Our target is an MxaD family protein from Actinomycetes. The site we are looking at is a helix rich in aromatic side chains and arginines, together with the loops and strand residues beside it.

Here is the target's sequence: MSGTQSYDVTAESSAPPAAVWALLLDARSWPVWSRVGSLEVAASQGLSADGRDEVGAVRAFRTGKTVTKERITALDPERRFAYEGVDVPVMLDYQASVDLCETPGGGTRIRWHGTYRVGKGSAWIFRWYLRRFMRDMATGLAGHAGGPVRRP

And here is our starting point, a 93-residue minibinder: DEDEFEEFAEEFDKEDEEYIDDEEMAEKIYEAMEAYLESLAKNGLDYEKLKDLKKLIIFLLETNPEFNLFPDKYSKLIKKIEEYEKIAKKKEQ

This is the structural model for those sequences.
Amino acid sequence: MSGTQSYDVTAESSAPPAAVWALLLDARSWPVWSRVGSLEVAASQGLSADGRDEVGAVRAFRTGKTVTKERITALDPERRFAYEGVDVPVMLDYQASVDLCETPGGGTRIRWHGTYRVGKGSAWIFRWYLRRFMRDMATGLAGHAGGPVRRP
Amino acid sequence: DEDEFEEFAEEFDKEDEEYIDDEEMAEKIYEAMEAYLESLAKNGLDYEKLKDLKKLIIFLLETNPEFNLFPDKYSKLIKKIEEYEKIAKKKEQ
């Protein structure tokens, strides 16, 4: 396995932190605004019926043919959404955090960052791929929360 | 921190600041994998590294259907990796 790798991406939304936060808590919304393809409810555990998942919930997402599982580890309302990989192909020790900060205009700055380990023989390729994937996740969240906004 | 292809990684990191579309991304990833496999073959086969590379290729293609621009080339790359795995495993017993 490699040493610890990381990604750290940012995006800005015109939507207030509460709106961005509601999307993060709602597992069913993730396929709508992000690169994940669908929520695999049968493989998930502890999902809320009203779209307000809590610490300990395990979300299973399918992207293409791949299923990943992630557990919510910390929730600081409208400020920090943290999670860890439970069953994530090719990655070990995956931990991530989505940090929200209100901008002067009443929007939200989103910082999505994480750490992980992968096989040494492919770490640099995976690092570049994952950074691109996570940038798309952050920009998708920002754009969807704000609707048709200034940022393309 | 143990990336043996720091020169390639540095070039990739510089390009992360520019927008590239999915087709260009798929092309760059394929070229990087091919170059890495060629380097492993030239500088000494390593079973664990070959296994890691094969897992990554399969993962990327399964997760990202848009990366499957070169299906014949990916199939040949995977078969070549599997041939090298047999050679590397036999040397390790």

Every structure and verdict you will meet reflects how a prediction model sees the interface, and none is a laboratory measurement.

At the start, the binder's first two helices gather around the target's Trp124 and Trp128. Its third helix runs from the target's Gly121 loop, across Phe126, to Thr66.

## Round 1

We begin with D3S, A9V, I20L and E62K. The design ranks higher and becomes the running best, so all four edits carry forward.

In the third helix, binder Lys62 keeps the glutamate's backbone hydrogen bond to target Lys65 and now rests against that residue too. Binder Val9 offers target Trp124 more hydrophobic surface, while Leu20 trades a backbone hydrogen bond to target Arg132 for packing. Closer packing may be the benefit, though we cannot credit any one edit.

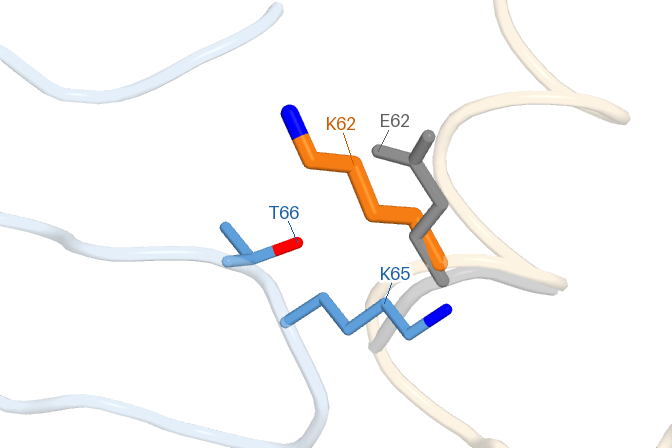
E62K beside target Lys65 and Thr66, with the old side chain gray, the new one orange and target residues blue. Dashes in these pictures mark polar contacts in a single prediction; a bond that most other predictions lack is treated as absent in the text.

## Round 2

Next come D22S, A32G and F59W, and the result ranks lower.

In the binder's second helix, Ser22 loses the salt bridge to target Arg35, and Gly32 lacks the methyl group that meets target Trp124 and Ile125. Binder Trp59 leaves target Pro89 and reaches Thr66 and Tyr129, apparently without making up for those losses.

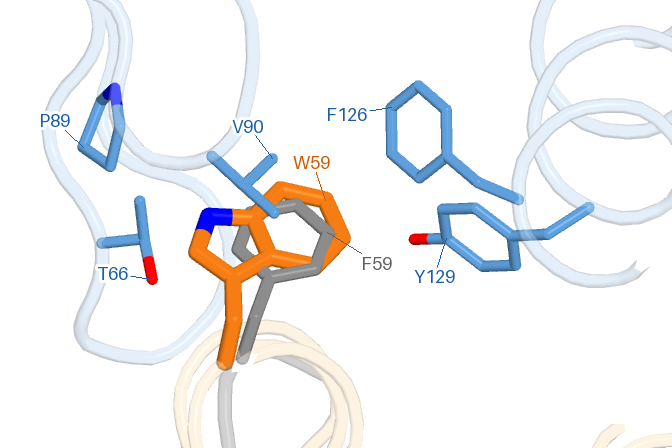
F59W with target Thr66, Pro89, Val90, Phe126 and Tyr129.

## Round 3

Together, F5W, F12L, D52T and L56Y are predicted to be severely damaging.

Binder Phe12 spans target Trp124 and Trp128, whereas leucine here reaches only Trp128. In the third helix, Thr52 lets go of target Gly121, and the bulkier Tyr56 leaves target Ile125 for Val90 and Val118. The binder shifts, perhaps to accommodate that ring.

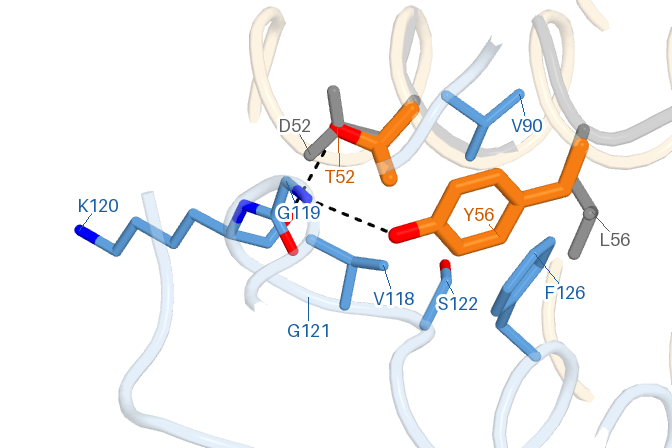
L56Y and D52T with target Val90, Val118 through Ser122, and Phe126.

## Round 4

With D13W, E18F, F59L and T63N, the design ranks below the running best.

The binder now sits differently. Its new aromatics, Trp13 and Phe18, lie against target Trp128, replacing polar bonds to Arg127 and Arg132. Binder residue 59 abandons the hydrophobic patch around target Val90 and, like Asn63, ends up by target Lys120. Added hydrophobic surface may encourage a competing arrangement.

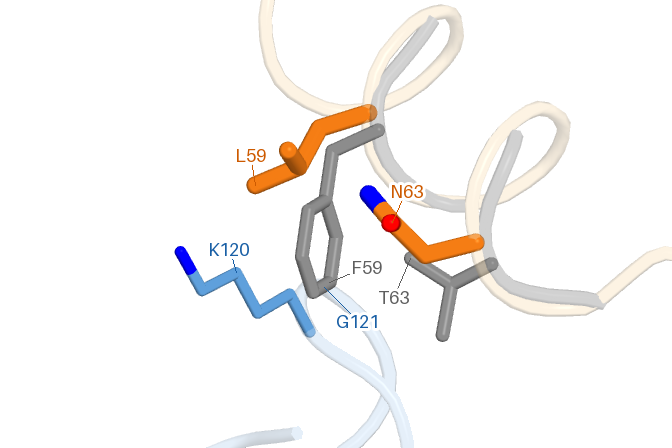
F59L and T63N near target Lys120 and Gly121, with the old binder overlaid on the new pose.

## Round 5

Now take F12V, D22E and D52W, which rank far lower.

The binder cannot be placed reliably, so we have no new contacts to read. In the running best, its Asp52 hydrogen-bonds to the backbone of target Lys120 and Gly121. Tryptophan plausibly fits that loop poorly, and Val12 may be too short to span the target's tryptophans.

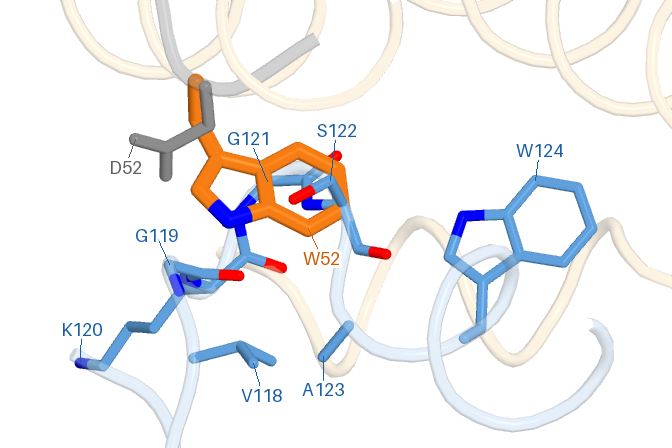
D52W, overlaid on the earlier pose, with target Val118 through Trp124.

## Round 6

The combination of F5K, F12Q, E18W and K62Q ranks far lower.

Target Trp124 loses its contacts with binder positions 5 and 12, suggesting that polar side chains are poor substitutes for rings on this face of the first helix. Binder Trp18 settles against target Arg135, giving up a backbone bond to Arg132. Binder Gln62 retains the backbone bond to target Lys65 but not the packing.

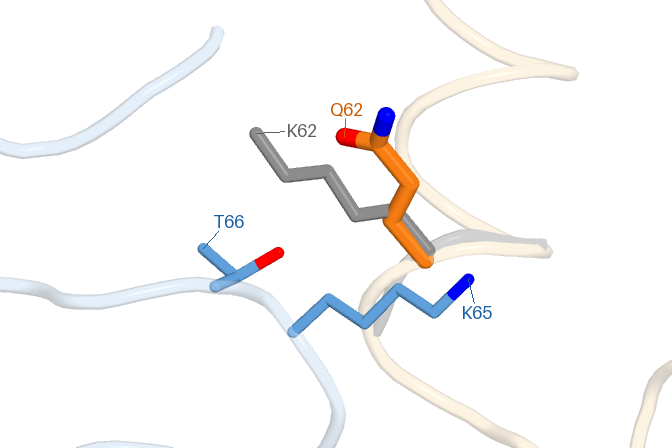
K62Q next to target Lys65 and Thr66.

## Round 7

For D13N, L56K and F59N, the prediction is heavy damage.

No trustworthy arrangement emerges, so we reason from what is removed. Binder Leu56 and Phe59 normally cover the hydrophobic surface around target Phe126, where burying a charge or an amide is probably costly. Binder Asn13 also lacks the charge for a salt bridge to target Arg127.

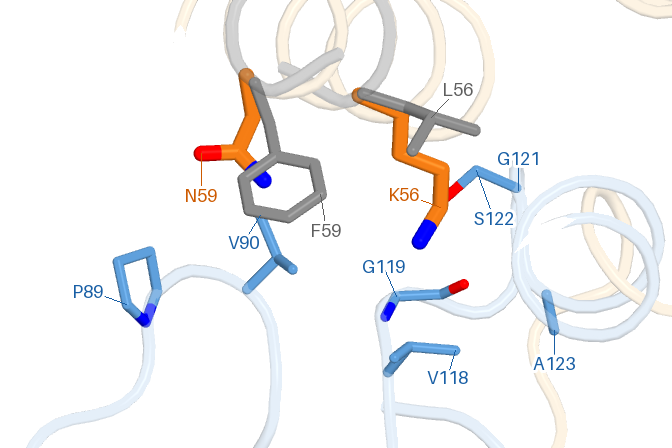
F59N and L56K, overlaid on the earlier pose, near target Pro89, Val90, Val118 and Ser122.

## Round 8

Here the edits are F12M, E17R and L20I, and they are predicted to be damaging.

Binder Met12 holds target Trp128 but misses Trp124. In the binder's loop, Ile20 swaps its packing for a backbone bond to target Arg132, and Arg17 loses the backbone bond to target Arg135. A positive charge may be unwelcome among these arginines.

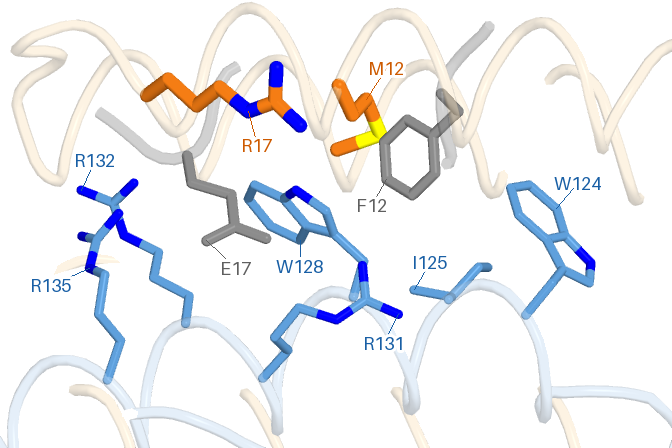
F12M and E17R with target Trp124, Ile125, Trp128, Arg131, Arg132 and Arg135.

## Round 9

A variant carrying F12M, Y19S, D22E and K62L ranks far below the running best.

Binder Met12 again misses target Trp124, and Glu22, despite keeping its charge, loses the bridge to target Arg35. Binder Leu62 preserves the contacts with target Lys65, and Tyr19 has little contact to lose. The changes at 12 and 22 therefore look the likelier causes.

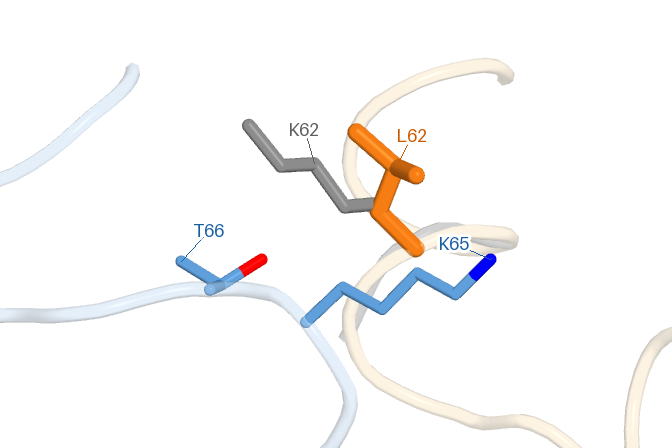
K62L alongside target Lys65 and Thr66.

## Round 10

We move to V9W, F12D, T63L and P65N, a set predicted to be highly damaging.

The binder's placement is too uncertain to yield contacts. Chemically, its Asp12 puts a charge where a ring meets the target's tryptophans, and its Leu63 has no hydroxyl to offer target Thr66. Crowding from binder Trp9, or losing Pro65 against target Gly64, could also contribute.

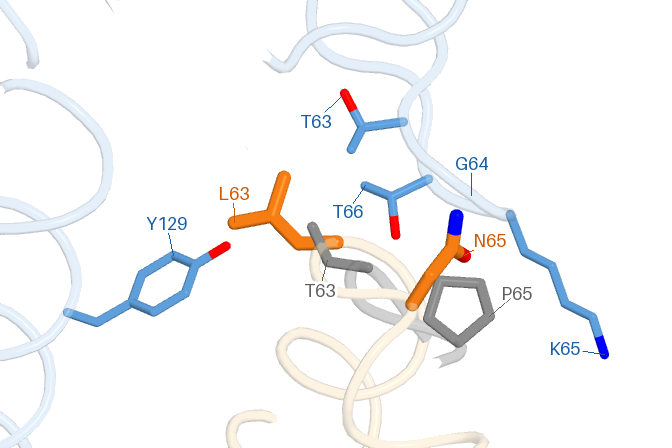
Binder edits T63L and P65N with target Thr63 through Thr66 and Tyr129.

## Round 11

D13E, E17Q and K49L are predicted to be advantageous, and all three join the running best.

Binder Glu13 maintains the salt bridge to target Arg127. In the loop, Gln17 exchanges a backbone bond to target Arg135 for hydrogen bonds and packing with Trp128 and Arg132, while nearby binder Asp22 switches from target Arg35 to Arg132. Binder Leu49 only grazes target Gly121, where lysine packs. A neutral amide that can donate a hydrogen bond to the target's backbone is an appealing explanation, but E17Q is never tested alone.

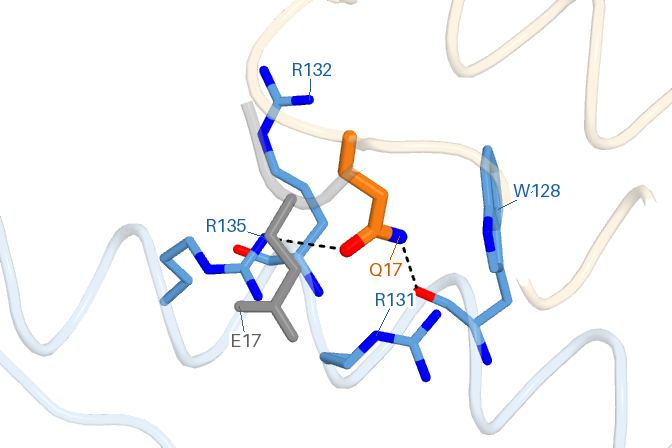
E17Q with target Trp128, Arg131, Arg132 and Arg135.

## Round 12

D21S, L45Y and T63S are predicted to be tolerated. The ranking is about level, and the running best stays as it is.

Binder Ser63 keeps a hydroxyl and the hydrogen bond to target Thr66, although threonine's packing goes. That hints that the bond matters more than the methyl group. Binder positions 21 and 45 have little or no contact either way.

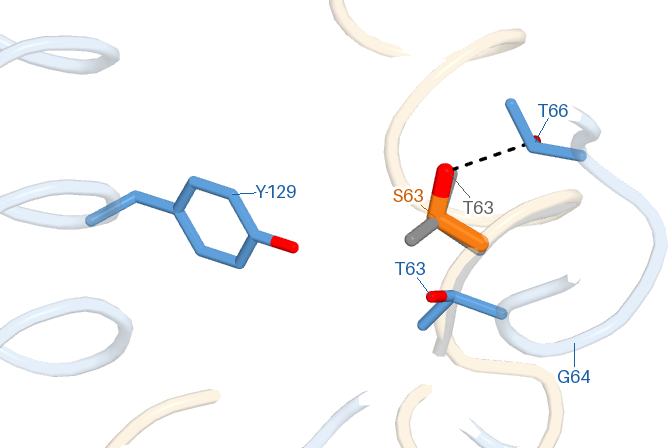
Binder edit T63S with target Thr63, Gly64, Thr66 and Tyr129.

## Round 13

After F12M, E13K, K28Y and Y36R, the design ranks lower.

Binder Met12 makes no lasting contact, and reversing the charge at 13 removes the bridge to target Arg127. In the second helix, Arg36 still bonds to the backbone of target Gly121 but gives up tyrosine's packing against Trp124. Binder Tyr28, like lysine, lies against target Trp128. Poorer coverage of Trp124 may be part of the cost.

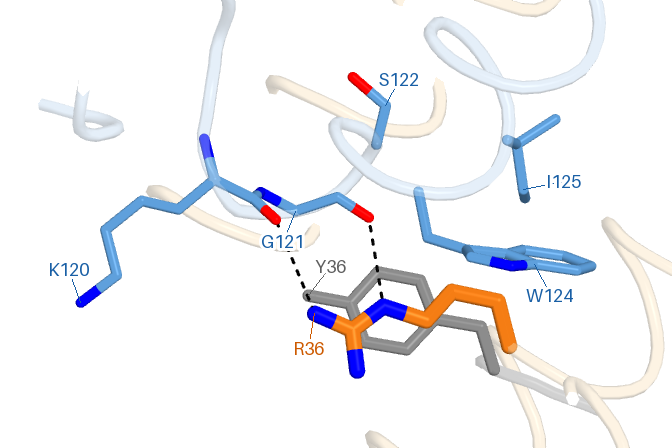
Y36R with target Lys120, Gly121, Ser122, Trp124 and Ile125.

## Round 14

Introducing F12I, M25W and M33W sends the design far down the ranking.

Binder Ile12 touches target Trp128 but no longer Trp124. In the second helix, Trp25 moves from target Trp128 to Tyr129, and Trp33 stays on target Ile125. Binder Leu56 and Phe59 lose their contacts with Ile125 and Tyr129 respectively, so the large rings may be displacing their own neighbors.

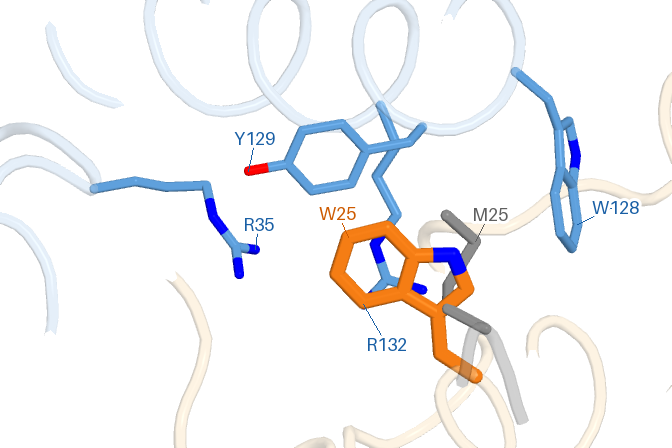
M25W among target Arg35, Trp128, Tyr129 and Arg132.

## Round 15

Consider F12L, L20E, A32G and L49A: they rank far lower.

Binder Leu12 reaches both target tryptophans this time, though without the backbone bond to Trp128. Binder Glu20 loses hold of target Trp128 and Arg132, and its loop neighbor Gln17 also comes away from Trp128. Binder Gly32 scarcely meets target Trp124, while position 49 remains marginal. The likely problem is a looser wrap around the target helix.

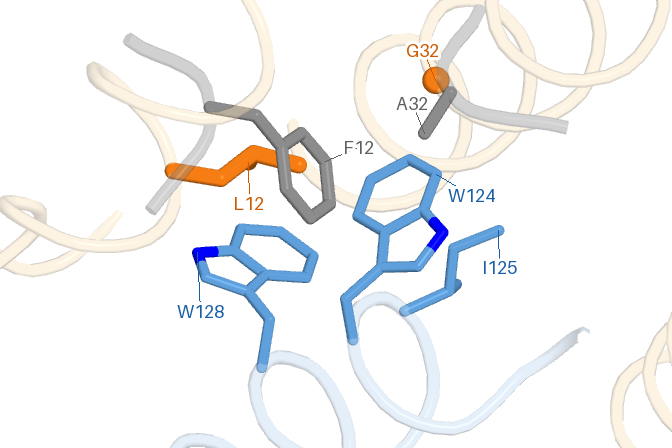
F12L and A32G with target Trp124, Ile125 and Trp128.

## What this target wants

The best design overall comes from round 11 and ranks far higher than the start, with a confidently predicted interface. It carries D3S, A9V, D13E, E17Q, I20L, K49L and E62K.

Its sequence is: DESEFEEFVEEFEKEDQEYLDDEEMAEKIYEAMEAYLESLAKNGLDYELLKDLKKLIIFLLKTNPEFNLFPDKYSKLIKKIEEYEKIAKKKEQ

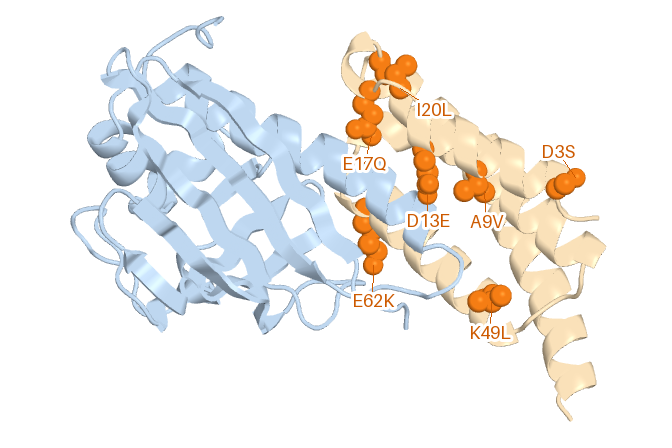
The final complex, with the target pale blue, the binder pale orange and side chains changed from the start as orange spheres.

Because the edits come in groups, our lessons about single positions are inferences. Above all, the predictions favor a close hydrophobic wrap around the target's tryptophans. Binder Phe5, Phe8, Val9, Ala32 and Tyr36 surround Trp124, while binder Leu20, Met25 and Ile29 cover Trp128. Binder Phe12 spans both, and every variant replacing it ranks lower. Alongside, binder Leu56 and Phe59 supply nonpolar surface for the target's Ile125, Phe126 and Val90 patch.

Around that core, the predictions favor well-placed polar groups on the binder: acids at 13 and 22 facing target arginines, an amide at 17, Asp52 against the target's loop backbone, and a small hydroxyl side chain at 63 for target Thr66.

They disfavor designs that put charges or amides in place of the core's Phe5, Phe12, Leu56 or Phe59, or that trim Ala32 to glycine. Variants with larger rings at binder positions 25, 33, 52, 56 or 59 rank lower too, so the predictions favor side chains sized to fit over extra bulk.